Engineer: The target is the receiver domain of a putative signal transduction response regulator from Nitrososphaeria. Its sequence: MRLDSVLSDQTKNTSSNNNQNRLMIVDDETDLLFVYKKALELTGMEIFTFDSPDLAFKEFIENSEKYSLLLTDMRMPSMNGYELINKVKAIRPEIKIILISAYNITQDEINRNLDPTSKIDGLICKPIGLERLREIINECLIMNN

The starting binder is an antibody Fv, numbered sequentially along each chain: VH: QVQLQESGAELVRPGASVKLSCKASGYNFTNSYTNWVKQRPGQGLEWIGNIYAKNGNTNYNQKFKDKATLTVDKSSNTAYIQLSSPTSEDSAVYYCTRGGAPLQYWGQGTTLTVSA VL: DIQLTQSPALMSASPGEKVTMTCSASSSVNSVYWYQQKPRSSPKPWIYLTDYLGSGVPARFSGSGSGTSYSLTISSMEAEDAATYYCQQGDIYTSTFGGGTKLELK

Where does it sit?

Analyst: Across a helical surface bearing target Phe57, Ile61, Glu65, Ala90 and Ile91, and the adjoining loop of Arg92, Pro93 and Glu94. Every structure and binding outcome here is computed, not measured.

Engineer: With heavy Gly100→Asn + light Tyr52→Asn as the first step, is predicted binding tightened or loosened?

Analyst: Loosened greatly, by the look of it. In the baseline, heavy Gly100 in CDR-H3 makes a backbone hydrogen bond with target Ile91, and light Tyr52 in CDR-L2 lies against target Phe57 and Ile61. The variant has no reliable placement, and either replacement could be responsible.

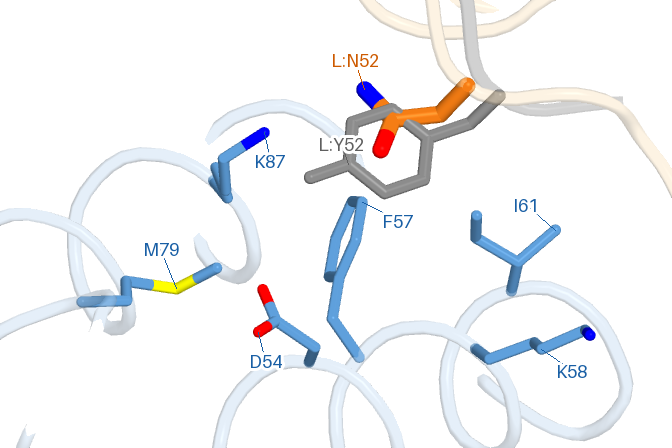
Light Tyr52→Asn beside target Phe57 and Ile61, with the old side chain gray, the new one orange and target residues blue. The close-ups each come from a single predicted structure, whose polar contacts are dashed; some don't hold up in repeat predictions, and the text doesn't count them.

Engineer: Is predicted binding gained or reduced with heavy Tyr33→Asn?

Analyst: Reduced sharply. This CDR-H1 tyrosine rests on target Pro93, and with asparagine no convincing complex emerges. Aromatic faces pair well with proline rings, so a small polar amide probably leaves that surface poorly covered.

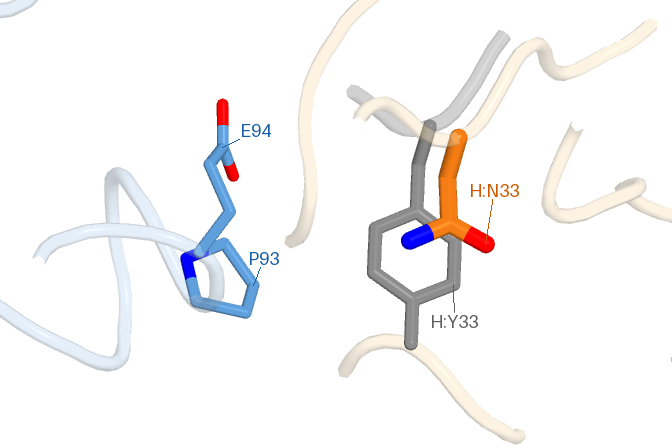
Heavy Tyr33→Asn beside target Pro93 and Glu94.

Engineer: Is light Tyr48→Phe likely to make the binder stickier toward the target?

Analyst: No, it is predicted to be less sticky. Either ring at this framework position meets target Ile61, and heavy Arg98 even adds a contact with target Glu65. The hydroxyl seems to matter, but the contacts don't show why.

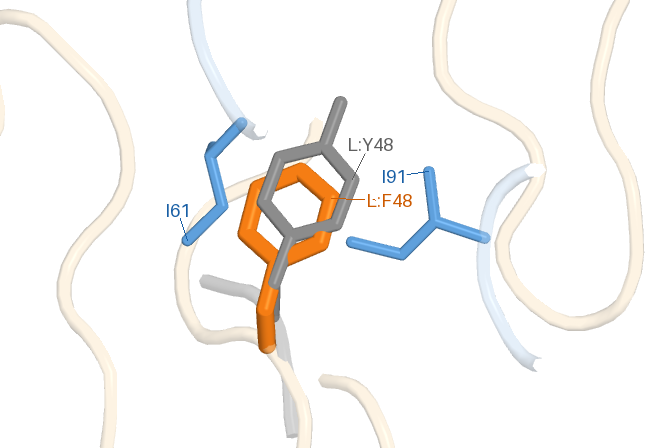
Light Tyr48→Phe beside target Ile61 and Ile91.

Engineer: In which direction does light Ser31→Ala push modelled binding?

Analyst: Steeply downward. This CDR-L1 serine has no consistent contact with the target, yet the alanine variant cannot be placed with confidence. Perhaps the hydroxyl supports the loop's shape, though that is a guess.

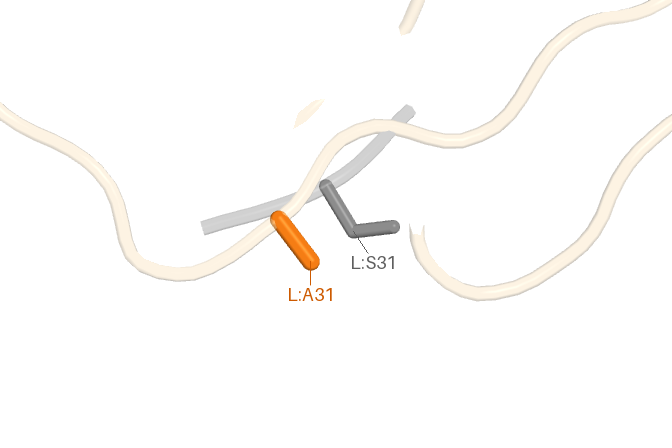
Light Ser31→Ala, with no target residue near enough to draw.

Engineer: Does heavy Asn28→Tyr + heavy Gly100→Phe give better predicted affinity than the baseline has?

Analyst: No, far poorer. Heavy Asn28 in CDR-H1 has no lasting hold on the target, while heavy Gly100 bonds to the backbone of target Ile91. The variant's position is uncertain. A bulky ring may obstruct that close backbone approach, but the two effects can't be separated.

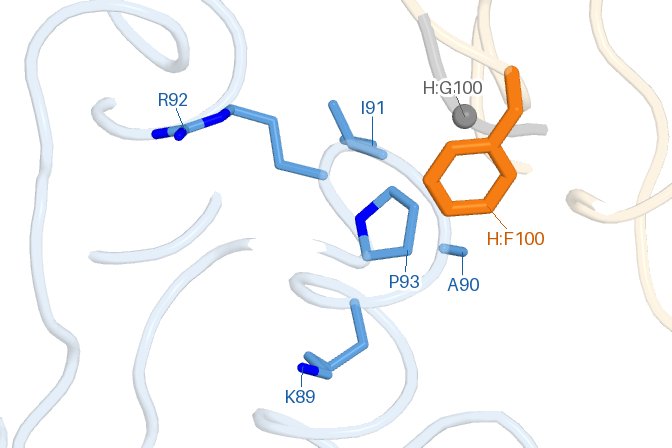
Heavy Gly100→Phe laid onto the earlier design's pose, near target Ala90, Ile91 and Pro93.

Engineer: Judge the heavy Gly99→Ala + heavy Gly100→Arg variant: does computed binding drop?

Analyst: Yes, it drops a long way. Heavy Gly99 only grazes target Ile91, beside its neighbour's backbone bond, and with both glycines replaced there is no dependable pose. This stretch of CDR-H3 may need glycine's small size or its unusual backbone angles.

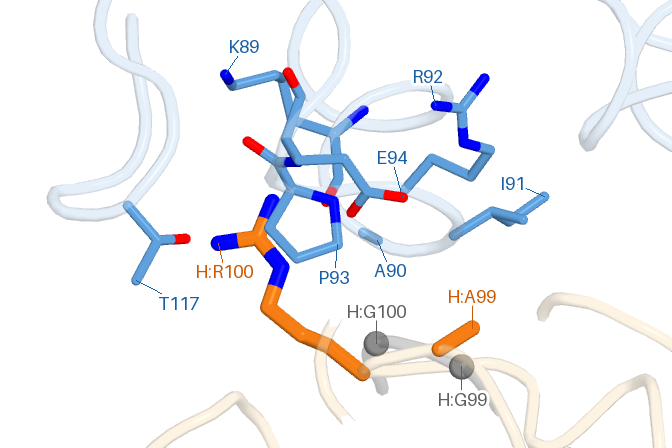
Heavy Gly99→Ala + heavy Gly100→Arg laid onto the earlier design's pose, near target Ile91, Arg92 and Pro93.

Engineer: With heavy Pro102→Gln, is binding expected to tighten or loosen?

Analyst: To loosen. The CDR-H3 proline sits against target Ile91. Glutamine trades that for a backbone hydrogen bond with target Ala90, and heavy Lys54 picks up target Asn144. Those gains apparently don't offset putting a polar side chain beside a nonpolar patch.

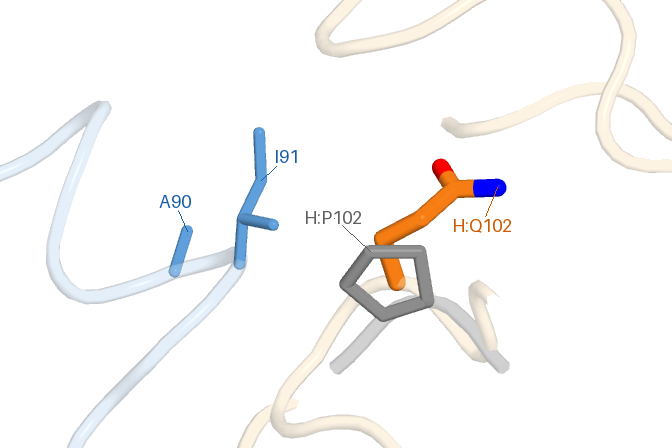
Heavy Pro102→Gln beside target Ala90 and Ile91.

Engineer: Is modelled binding gained or reduced with heavy Ala101→Gly + light Leu49→Val?

Analyst: Gained, and both replacements enter the baseline. Heavy Gly101 keeps the backbone bond to target Ala90 but gives up alanine's packing there. In CDR-L2, leucine touches target Phe57 and Lys87, whereas valine here touches just Phe57. Smaller residues might let the surfaces settle together, but neither can be credited alone.

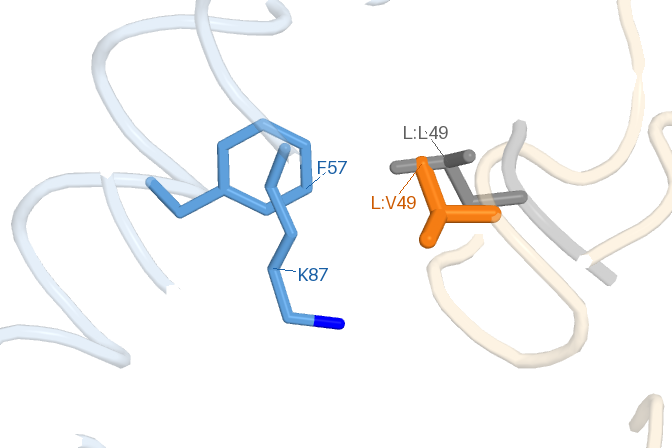
Light Leu49→Val beside target Phe57 and Lys87.

Engineer: Is heavy Tyr33→Ile + light Tyr52→Asn likely to make the binder stickier?

Analyst: No, the prediction is much less sticky. Heavy Tyr33 covers target Pro93, and light Tyr52 now hydrogen-bonds to target Asp54 while lying against Phe57, Lys58, Ile61 and Lys87. Without the two rings, no trustworthy arrangement appears. That fits the earlier steps at these positions, without showing which loss costs more.

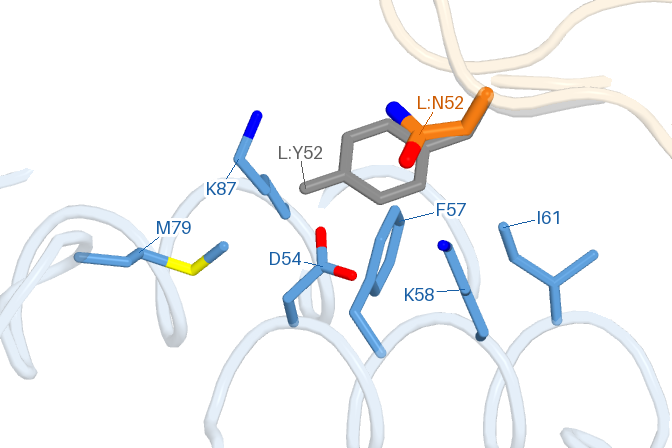
Light Tyr52→Asn laid onto the earlier design's pose, near target Asp54, Phe57, Lys58, Ile61 and Lys87.

Engineer: Which way does heavy Pro102→Tyr push predicted binding?

Analyst: Downward. Like glutamine, tyrosine exchanges proline's contact with target Ile91 for a backbone bond to target Ala90. Heavy Arg98 also stops packing against target Arg92. The large, rigid ring may fit this spot poorly.

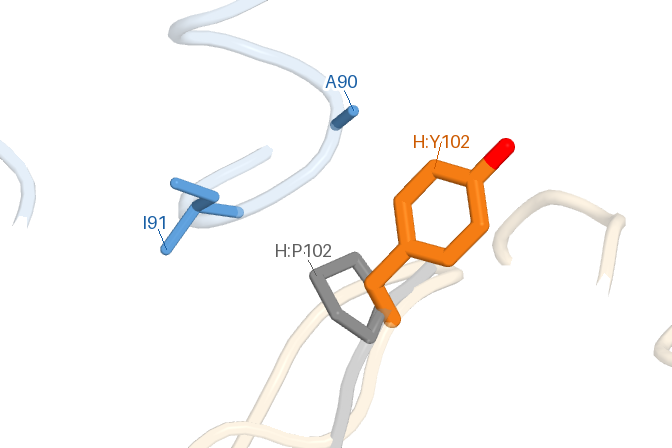
Heavy Pro102→Tyr beside target Ala90 and Ile91.

Engineer: Does heavy Pro102→Met give better computed affinity than the baseline has?

Analyst: Yes, better, and it is carried forward. Methionine makes the same trade of target Ile91 for Ala90, and heavy Arg98 again loses its packing with target Arg92. This time, however, light Tyr33 comes against target Ala90. All three replacements make the backbone bond, so it can't explain the difference. A flexible, nonpolar chain may let the neighbours fit more closely.

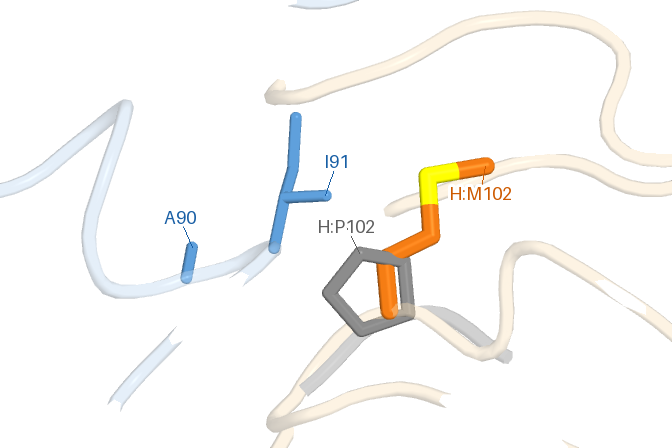
Heavy Pro102→Met beside target Ala90 and Ile91.

Engineer: Judge heavy Arg98→Tyr + light Tyr48→Trp: does predicted binding drop?

Analyst: Yes, heavily. Heavy Arg98, at the base of CDR-H3, forms a salt bridge with target Glu94 despite the nearby positive charge of target Arg92. Tyrosine gives that up to hydrogen-bond with Arg92 and touch target Glu65, against which heavy Tyr105 now packs too. Light Trp48 still meets target Ile61 and Ile91, but light Tyr33 leaves target Ala90, and light Val49 loses a contact it has in this baseline with target Lys87. The missing charge, the larger ring or both could be at fault.

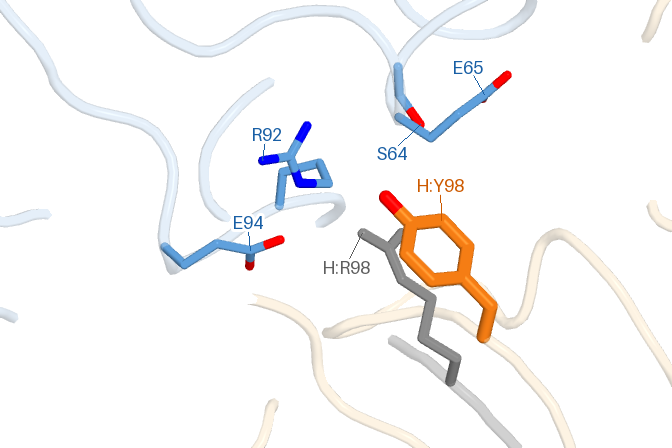
Heavy Arg98→Tyr among target Ser64, Glu65, Arg92 and Glu94.

Engineer: With heavy Arg98→Lys + heavy Gly100→Ser, is modelled binding tightened or loosened?

Analyst: Greatly loosened, it appears. The original residues supply the salt bridge to target Glu94 and the backbone bond to target Ile91, and the variant finds no clear seat. Lysine keeps the charge and serine is small, so at least one of these positions probably demands precise geometry.

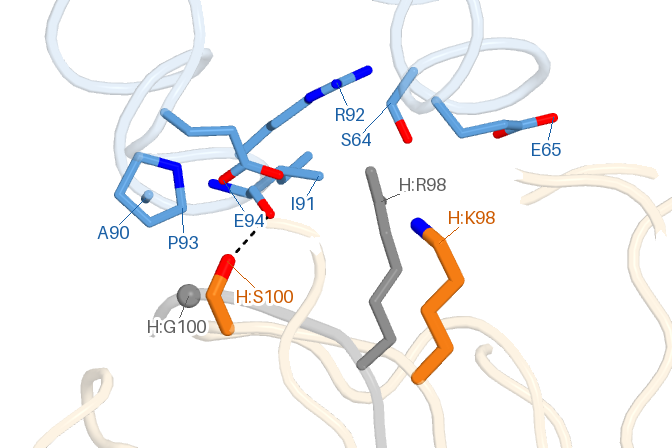
Heavy Arg98→Lys + heavy Gly100→Ser laid onto the earlier design's pose, near target Glu65, Ile91, Arg92 and Glu94.

Engineer: Is predicted binding gained or reduced with heavy Tyr52→Met?

Analyst: Neither; it's about the same, and the baseline keeps tyrosine. Both residues at this CDR-H2 position merely brush target Glu94, which suggests little rides on the choice between them.

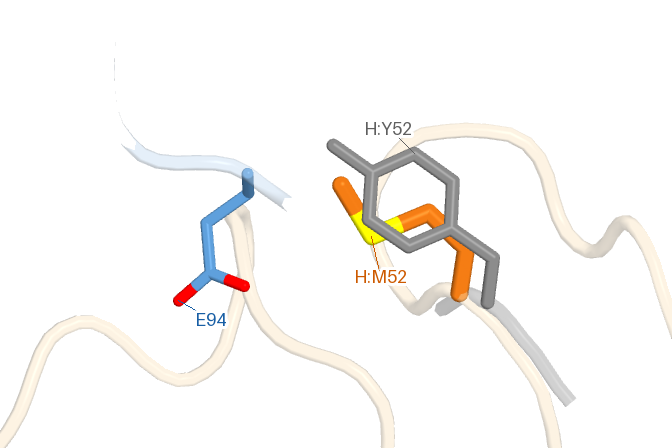
Heavy Tyr52→Met beside target Glu94.

Engineer: Is heavy Tyr105→Asn likely to make the binder stickier?

Analyst: No, it is expected to be less sticky. The tyrosine, at the end of CDR-H3, hydrogen-bonds to target Glu65. Asparagine holds no regular contact, presumably because it is too short to reach. Light Val49 also slips off target Lys87.

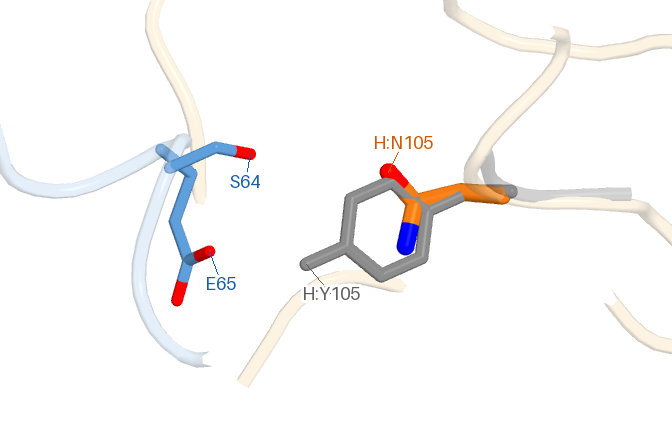
Heavy Tyr105→Asn beside target Ser64 and Glu65.

Engineer: In which direction does heavy Ser32→Gly push computed binding?

Analyst: Upward, so it joins the baseline. Serine and glycine alike only skim target Glu94 from CDR-H1, and the changes lie elsewhere. Heavy Asn28 meets target Gln20, light Tyr52 packs against target Asp54, and heavy Arg98 gains a salt bridge to target Glu65 as heavy Tyr105 loses its hydrogen bond there. Glycine may allow a small shift in how the antibody sits.

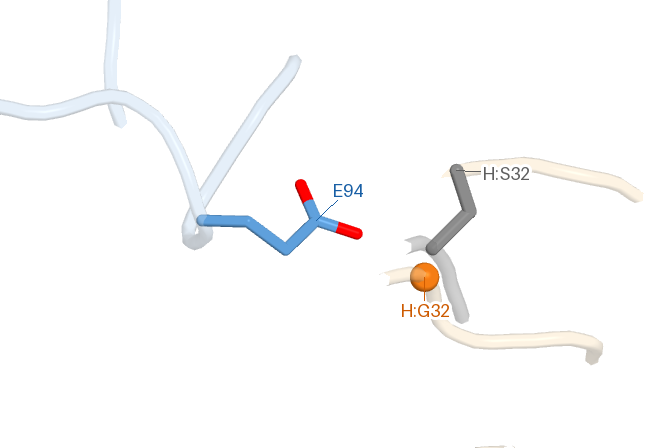
Heavy Ser32→Gly beside target Glu94.

Engineer: Which design comes out best overall?

Analyst: The one carrying heavy Ser32→Gly + heavy Ala101→Gly + heavy Pro102→Met + light Leu49→Val. It is predicted to bind far better than the start, with a confidently modelled interface. Its sequence: VH: QVQLQESGAELVRPGASVKLSCKASGYNFTNGYTNWVKQRPGQGLEWIGNIYAKNGNTNYNQKFKDKATLTVDKSSNTAYIQLSSPTSEDSAVYYCTRGGGMLQYWGQGTTLTVSA VL: DIQLTQSPALMSASPGEKVTMTCSASSSVNSVYWYQQKPRSSPKPWIYVTDYLGSGVPARFSGSGSGTSYSLTISSMEAEDAATYYCQQGDIYTSTFGGGTKLELK

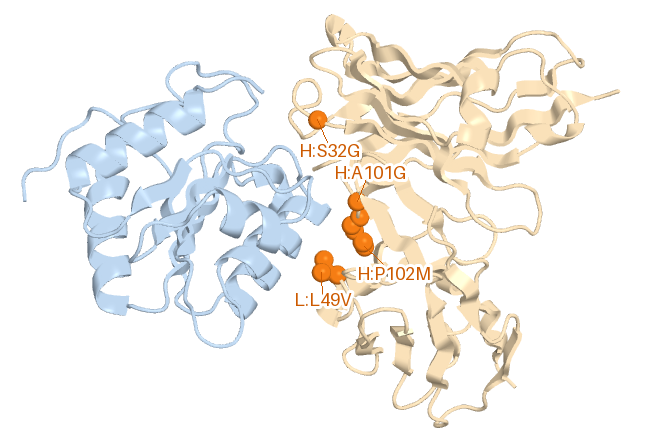
The whole final complex, with the target pale blue, the binder pale orange and side chains that differ from the start as orange spheres.

Engineer: What does this target want from a binder?

Analyst: The predictions favor a CDR-H3 lying backbone to backbone with target Ala90 and Ile91, through heavy Gly100, Gly101 and a flexible, nonpolar Met102. Beside it, they favor the aromatic heavy Tyr33 on target Pro93, and the long, positive heavy Arg98 bridging target Glu65 and Glu94, with glycine at heavy position 32. Light Tyr48, Val49 and Tyr52 cover the hydrophobic patch around target Phe57 and Ile61 with two hydroxyl-bearing rings and a compact aliphatic chain.

They disfavor asparagine at heavy 33 or 105, glutamine or tyrosine at heavy 102, and removing the hydroxyl from light Ser31 or Tyr48. Every step replacing heavy Gly100, heavy Arg98 or light Tyr52 also fares much worse, though always alongside a second replacement, so the case for keeping each one is an inference.